Designing a minibinder against a HicB-like antitoxin

A protein surface that mixes hydrophobic side chains, exposed backbone and charged groups poses a chemical problem: a binder has to cover the nonpolar parts without stripping water from polar groups that it cannot pair with. The site considered here was such a surface, made of helices, strands and loops on a HicB-like antitoxin domain-containing protein from Campylobacterales.

Target sequence: MKNKAYYLNLDYEIVIRKLSLEDGGGYFAYYKDFQGVMGDGETMEKALEDVKSALECYLEVALENSEEIKEPSHLFKSKRINITIPISVLNKIDKYVASQDISRSSFFKESALRAMG

Starting minibinder, 94 residues: MSKEEWLEKLKEQLKEAKDEDDYKDFAEDLFDFASEVEDSDLQDELIDFMFEENDKDVQKEILKELYKLAKDEDVDPESKVIRFIWLFTKRLRR

In silico complex, binder last:
């Protein structure tokens, strides 16, 4: 069950920028994953508080209307790892993935996810 | 038409709105106005009128449509319309 508390505890990326005096000074903040969820403050702390309050508003509106809520996109970034595997096993894997028109990476990801259930 | 005439037409449209379809149509026209008109006095006047005219449930419905439009058009977080949405939500959060 995914409620407001669930999303508020996810690791969304926040951008905070110092504004020039020509732009009125202070700090401007927004959530990278959500258009329109932004805030400001005279300090970074105040800007962070404001943008989090804006996220709460967005979540309330989205949940009340059963809208799909994006989870943090940076958690889906690929990371390169190195593994060692017997050549005979790798050959079997390569034949299989070729027959299925998928990549090694997709095979390892899908197999790992299936095993963990 | 001038930006002042545009504002007055938006006010008239909202006064006549009765149901969800009307508020969706208003939100689409509001999105266009907020995308084109940078005049902060006119934006404040419009926001004041919106909160004077309707309760918070209507404002949340309008905001829902604004968020959808912003997402569908993949607007820049620093765009004019996003700044309008921010000002509108600050008022709603009070």
């Amino acid at each position: 069950m995914k409620n407001k508390a669930y999303y508020l505890n996810l690791d969304y990326e926040i951008v905070i920028r110092k504004l020039s005096l020509e732009d009125g000074g202070g700090y401007f903040a927004y959530y990278k994953d959500f258009q329109g969820v932004m805030g400001d403050g005279e300090t970074m702390e105040k800007a962070l508080e404001d943008v989090k309050s804006a996220l709460e508003c967005y979540l309330e509106v989205a949940l009340e209307n059963s809208e799909e809520i994006k989870e943090p996109s940076h958690l889906f970034k690929s990371k390169r790892i190195n593994i060692t595997i017997p050549i005979s096993v790798l050959n079997k894997i390569d034949k299989y993935v070729a027959s299925q028109d998928i990549s090694r990476s997709s095979f390892f990801k899908e197999s790992a996810l299936r095993a963990m259930g | 038409m001038s930006k002042e005439e545009w504002l007055e037409k938006l006010k008239e449209q909202l006064k006549e709105a009765k149901d969800e379809d009307d508020y969706k149509d208003f939100a689409e026209d509001l999105f266009d106005f907020a995308s084109e008109v940078e005049d902060s006095d006119l934006q404040d006047e419009l926001i004041d009128f919106m909160f004077e005219e309707n309760d918070k449930d209507v404002q949340k419905e309008i905001l829902k449509e604004l968020y959808k439009l912003a997402k569908d058009e993949d607007v820049d977080p620093e765009s004019k319309v996003i700044r309008f949405i921010w000002l509108f939500t600050k008022r709603l959060r009070r």

Every structure and every effect on binding described here was computed from modelled interfaces, not measured. Each round applied a few replacements to the template, meaning the best design so far, and compared the result with it. Replacements always refer to the binder, and target residues are identified as such.

Round 1. I47L/P77N altered helix 3 and a loop of the starting design, which had no reliable placement on the target and thus no contacts to assign. The pair was predicted to be tolerated, with no real gain, and was not kept. In the variant, N77 lay against target Y30, while L47 made no lasting contact. That loop contact was apparently too little to improve the design.

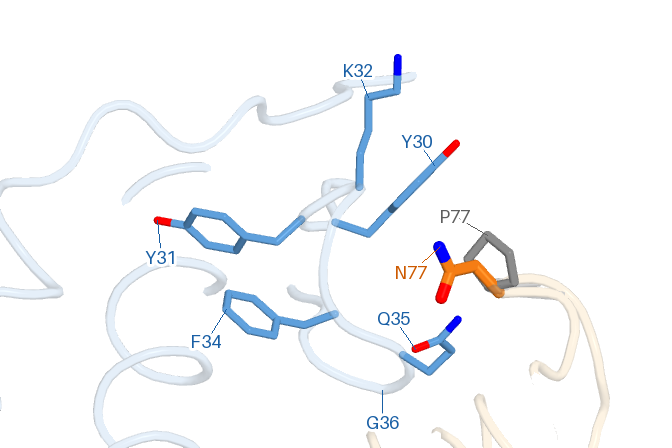
P77N near target Y30, Q35 and G36, with the old side chain in gray, the new one in orange and target residues in blue. In every panel, a dashed line is a polar contact in that particular model; the text follows the consensus of the predictions, so the two can differ.

Round 2. K68R/R93K exchanged basic residues in helices 4 and 5, neither of which had known partners. The prediction was that this was damaging. The variant also lacked a dependable pose. Charge was conserved, so the differing shapes and hydrogen bonding of lysine and arginine may have mattered, but no contacts were available to show it.

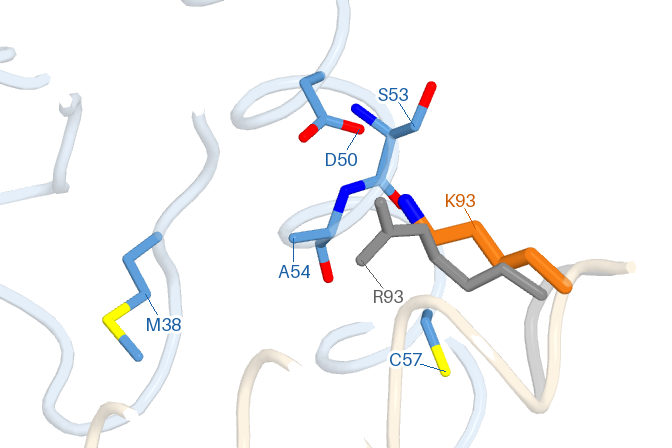
R93K with target M38, D50, S53, A54 and C57.

Round 3. Y67N/A70I/E78Q removed an aromatic ring from helix 4, enlarged a nearby alanine and neutralized a loop acid, all still without assignable contacts. Together they were predicted to be damaging. No clear binding mode emerged, and the loss could not be traced to any one replacement.

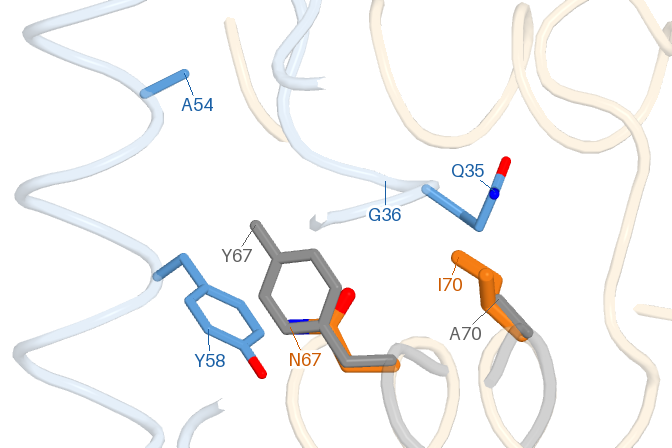
Y67N/A70I with target Q35, G36, A54 and Y58.

Round 4. Y67R/R93E put a positive charge on helix 4 and reversed one on helix 5, again in the unplaced starting design. This too was predicted to be damaging, and the placement remained uncertain. Both Y67 and R93 had now been replaced in two unfavorable variants, a weak hint that they were useful.

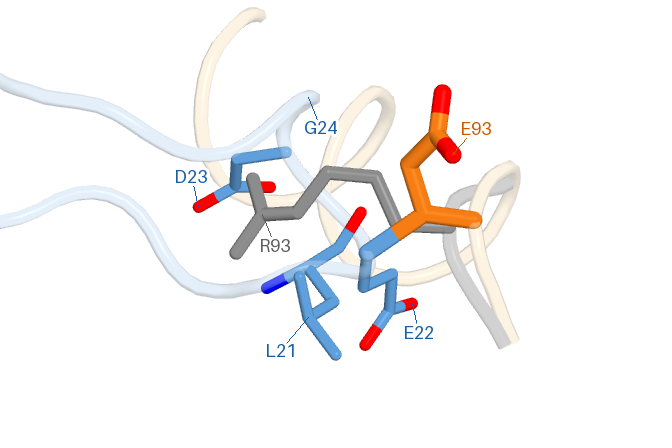
R93E, with the old binder laid onto the new pose, beside target L21, E22, D23 and G24.

Round 5. K64M/W86F replaced a charged residue in helix 4 with a nonpolar one and shrank an aromatic residue in helix 5; neither original had defined partners. The change was predicted to be advantageous, and the variant became the template. The binder now had a definite pose, with M64 against target V61, A62, N65 and E67, and F86 over the target strand at M38, G39 and D40. Methionine plausibly suited the valine and alanine because it brought no charge to bury, and phenylalanine may have fitted the strand more easily than tryptophan. Their contributions could not be separated.

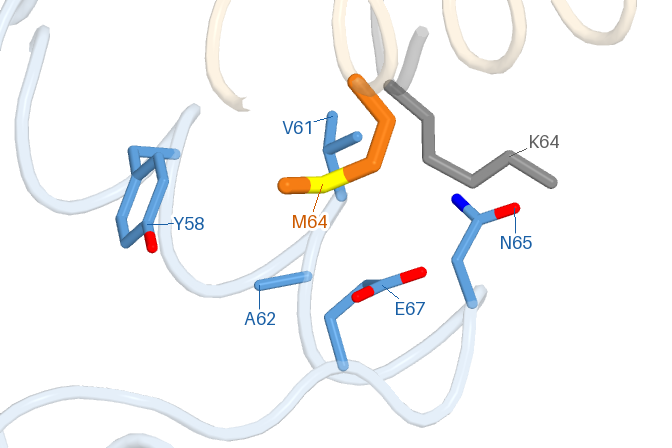
K64M with target Y58, V61, A62, N65 and E67.

Round 6. L63K/K68R/V75L involved three residues at the interface. L63 had grazed target C57 and V61, K68 had formed a salt bridge with target E67, and the loop residue V75 had rested on target Q35. The combination was predicted to be severely damaging, and the defined pose disappeared. A lysine beside a nonpolar patch was a plausible cause, although K68R had also been part of the loss in round 2 and the larger leucine could have crowded the loop.

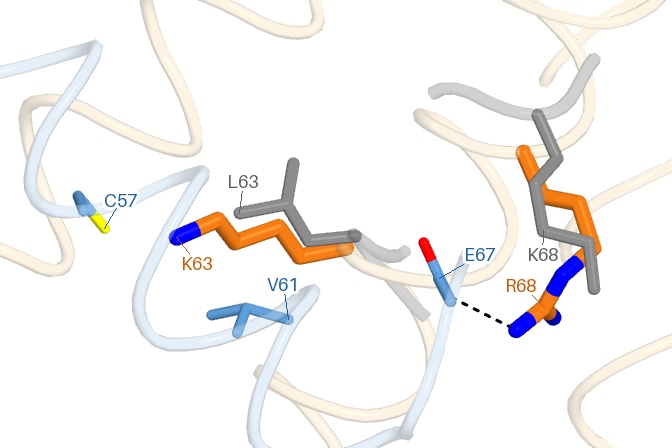
L63K/K68R with target C57, V61 and E67.

Round 7. F86L/K90L placed two leucines on helix 5, where F86 had covered target M38, G39 and D40, and K90 had formed salt bridges with target D40 and D50. The predicted effect was strongly damaging, leaving no trustworthy pose. Leucine cannot pair with carboxylates, so losing the lysine probably left two target acids without a partner. Loss of the ring at position 86 may have added to the cost.

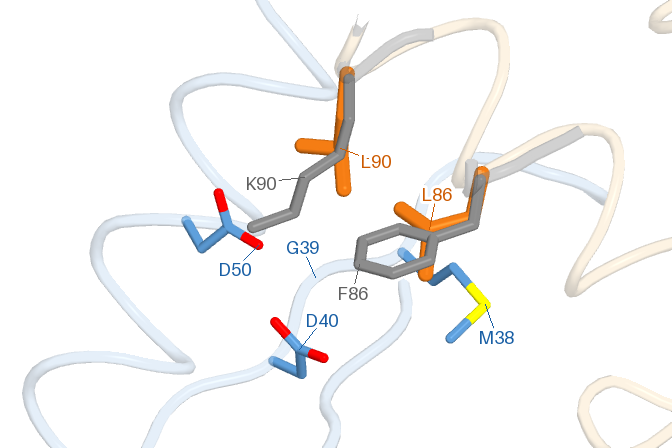
F86L/K90L, with the variant laid onto the template's pose, beside target M38, G39, D40 and D50.

Round 8. Y67Q/I85V changed two residues that met target G36 from different helices; Y67 had also leaned on target Y58. These replacements were predicted to be highly damaging, and the binder could no longer be placed reliably. Glycine has no side chain, so a partner must supply the bulk to reach it, and the smaller residues may have fallen short. Every variant lacking Y67 fared worse, though each carried other replacements too.

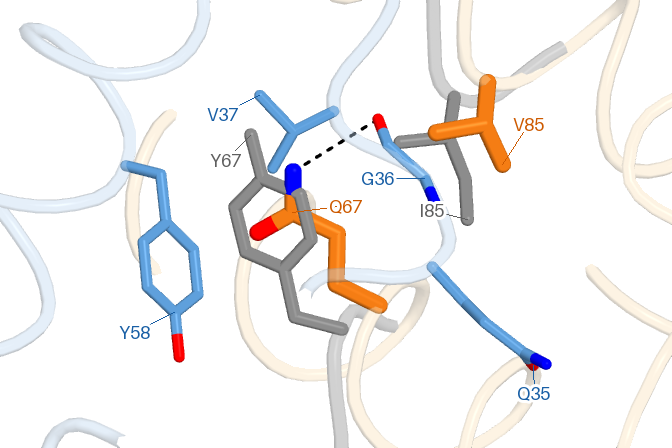
Y67Q/I85V with target Q35, G36, V37 and Y58.

Round 9. L63F/P77R enlarged a helix 4 residue that had only brushed target C57 and V61, and replaced the loop proline lying on target Y30. The pair was predicted to be tolerated, and the template stayed as it was. F63 packed against target Y58 and V61, while R77 touched target Y30 and Q35 and hydrogen bonded to the backbone of target Y31, K32, F34 and Q35. Binder L92 also reached target C57, but V75 lost its packing on target Q35, and I82 and I85 lost theirs on target G36. The gains and losses seemed to cancel.

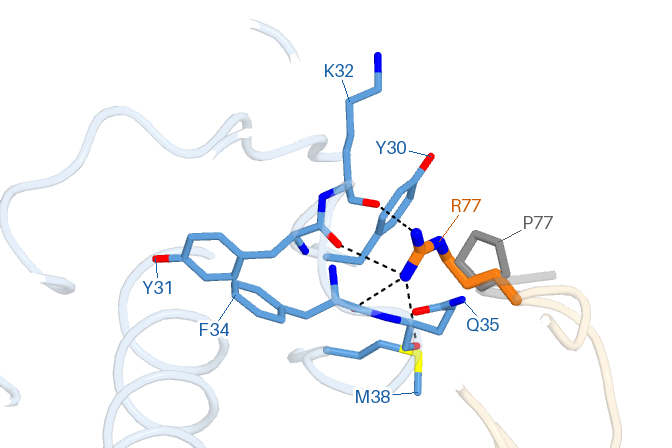
P77R with target Y30, Y31, K32, F34, Q35 and M38.

Round 10. M64K/K90S restored the original lysine where methionine had contacted target V61, A62, N65 and E67, and removed the lysine paired with target D40 and D50. In the prediction this was damaging, and no dependable pose remained. The result fitted a preference for a nonpolar residue at position 64 and a long, positive one at position 90, without showing which mattered more.

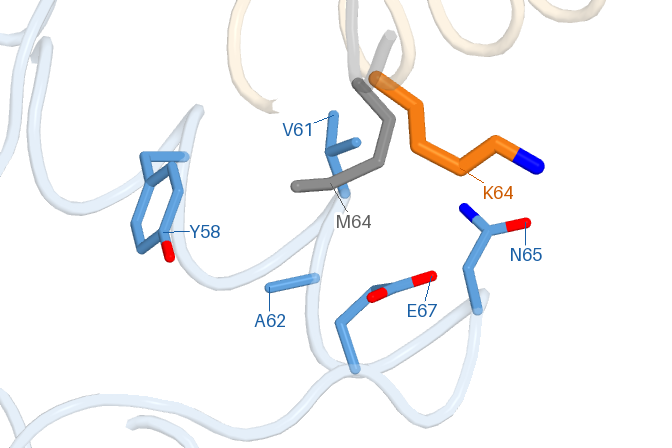
M64K with target Y58, V61, A62, N65 and E67.

Round 11. E61Y/I82L replaced a helix 4 acid that had no persistent target contact and a helix 5 isoleucine that had touched target Q35, G36 and M38. Predicted to be advantageous, both were carried forward. Y61 just reached target N65, L82 packed only on target M38, and I85 lost its contact with target G36. These sparser contacts did not explain the gain, though removing an acid near an acidic stretch of the target might have helped.

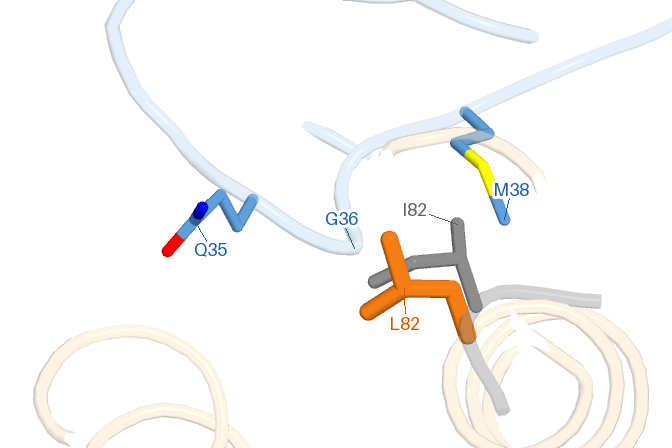
I82L with target Q35, G36 and M38.

Round 12. I62A/E78L shortened a helix 4 residue with no steady partner on the target and removed the loop glutamate that had formed a salt bridge with target R17. The outcome was predicted to be severely damaging, with the binder's placement again uncertain. Losing the charge pair was a likely reason, but trimming an isoleucine to alanine could also have loosened the binder's own packing.

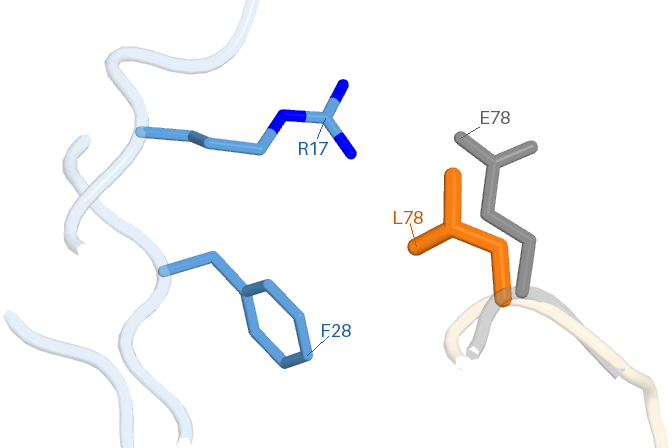
E78L with target R17 and F28.

Round 13. N54A/K56R/R94Q changed a loop residue, a helix 4 residue and the last residue of the chain, none in sustained contact with the target. The set was predicted to be advantageous and entered the template. The new residues made no sustained contact either, although I85 regained its packing on target G36. Any benefit was presumably indirect, perhaps through the binder's conformation.

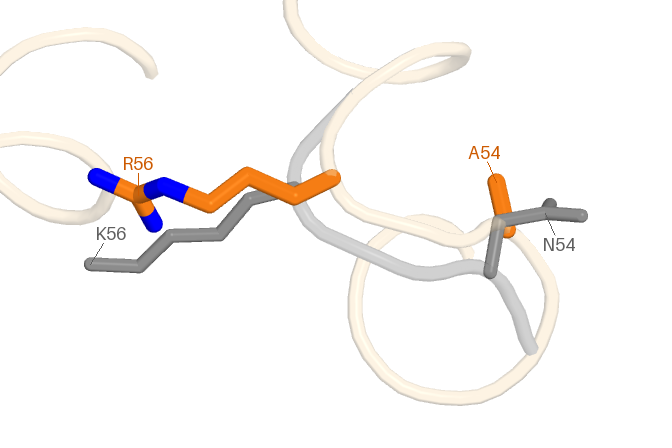
N54A/K56R, with no target residue close enough to be drawn.

Round 14. R83K/T89S made two conservative changes in helix 5, where R83 had skimmed target M38 and T89 had no regular partner. They were predicted to be tolerated, with no clear benefit, and were not retained. K83 still skimmed target M38, and S89 lightly touched target A54 and C57. Binder V75 traded packing on target Q35 for a backbone hydrogen bond, D74 lost its hydrogen bond to that same residue, and P77 left target Y30. Both replaced positions appeared peripheral enough to accept similar side chains.

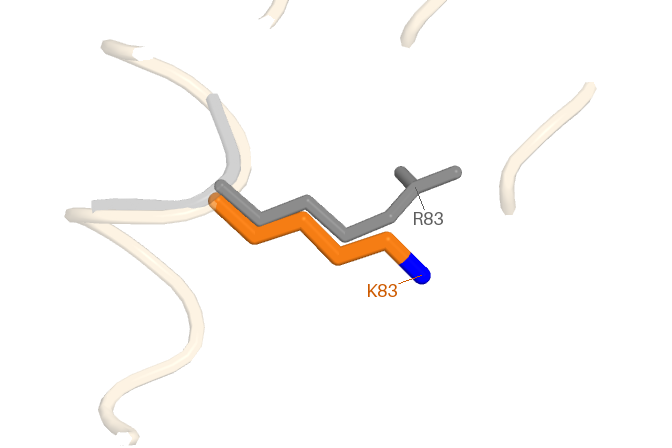
R83K, with no target residue near enough to be shown.

Round 15. I47L/L82N combined a helix 3 change outside the contact surface with a polar replacement for the leucine that by then lay on target Q35 and M38. This was predicted to be advantageous, and the variant became the template. N82 packed against target Q35 and G36 and hydrogen bonded to both, in the case of G36 through the backbone. Binder A70 and the V75 backbone also engaged target Q35 as D74 let go of it, and E78 gained packing on target F28. L47 still made no lasting contact and had brought no evident gain in round 1, so N82 was the likelier cause, its small amide satisfying polar groups that leucine could only cover.

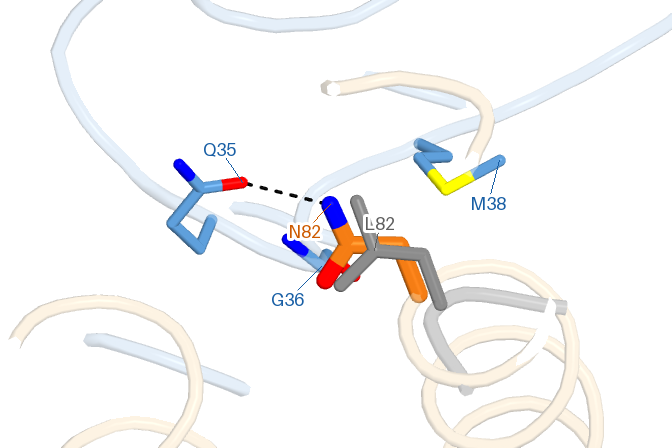
L82N with target Q35, G36 and M38.

Round 16. F26K/E78L replaced a helix 2 phenylalanine that had no stable target contact, along with the glutamate that paired with target R17 and lay on target F28. The pair was predicted to be strongly damaging. K26 stayed clear of the target, and L78 kept the contact with target F28 but not the salt bridge; V75 and N82 also lost their packing on target Q35. As in round 12, this suggested that position 78 needed its charge, although a lysine in place of F26 might have disturbed the binder's fold.

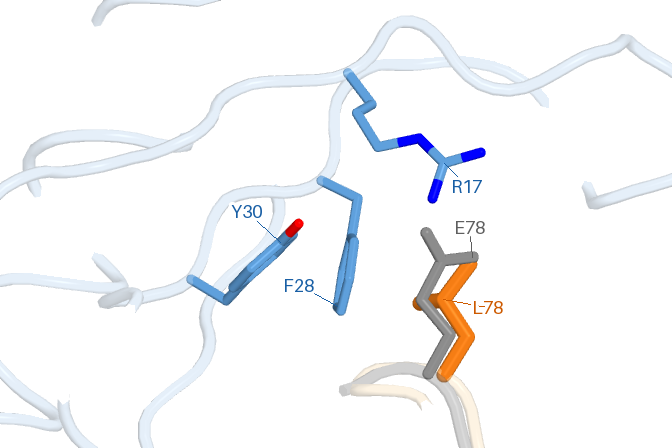
E78L with target R17, F28 and Y30.

Round 17. K68N/F86M replaced the lysine that had packed and paired with target E67, and the ring that had covered target M38, G39 and D40. The replacements were predicted to be advantageous and were kept. N68 hydrogen bonded to target E67, M86 lay on target F28, M38 and G39, and E78 gained contact with target Y30. Flexible, unbranched methionine may have followed the strand surface better than a rigid ring, and the salt bridge at position 68 appeared dispensable here. Neither replacement was tested alone.

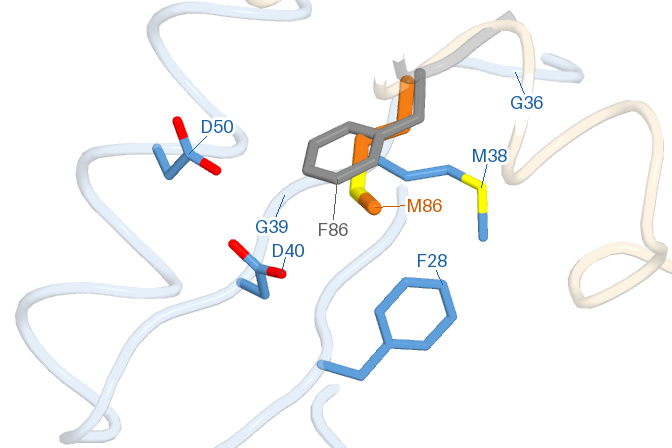
F86M with target F28, M38, G39 and D40 among the surrounding residues.

The design from round 17 was the best overall, predicted to be far better than the start and to form a well-defined interface. Relative to the starting sequence, it carried I47L/N54A/K56R/E61Y/K64M/K68N/I82N/W86M/R94Q.

Final sequence: MSKEEWLEKLKEQLKEAKDEDDYKDFAEDLFDFASEVEDSDLQDELLDFMFEEADRDVQKYILMELYNLAKDEDVDPESKVNRFIMLFTKRLRQ

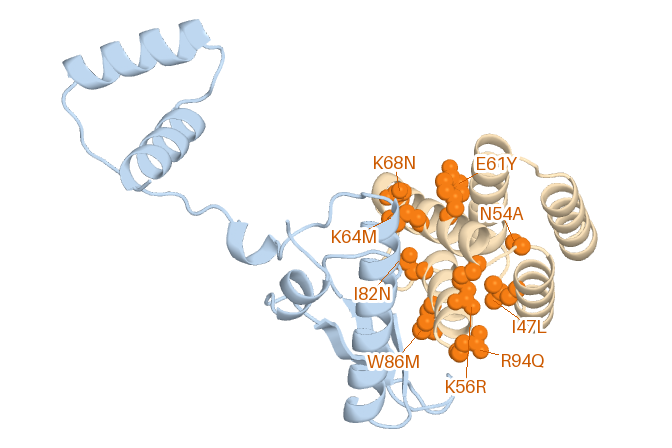
The whole final complex, with the target in pale blue, the binder in pale orange and the side chains that differ from the start as orange spheres.

Taken together, the predictions favored an interface carried by binder helices 4 and 5 and the loop between them. On helix 4, they favored a flexible nonpolar residue at position 64 against target V61 and A62, a tyrosine at 67 against target G36 and Y58, and a hydrogen bond donor such as asparagine at 68 for target E67. Binder K60, never varied, added a salt bridge to target E64. In the loop, an acid at 78 suited target R17, while V75 and P77 lay on target Q35 and Y30, respectively.

On helix 5, the favored pattern was a small amide at 82 for target Q35 and the G36 backbone, isoleucine at 85 over that glycine, and methionine at 86 across target F28, M38 and G39. Long basic residues completed it, with K90 pairing with target D40 and D50, and R93 engaging target D50 and S53.

The predictions disfavored variants that removed the charges at 78 or 90, gave up the ring at 67, or put lysine at 63 or 64, though each of these lessons came from combined replacements. Extra contacts brought no predicted gain when others were lost in exchange. The favored design covered the target's nonpolar patches while giving the neighboring charges and backbone groups a matching partner.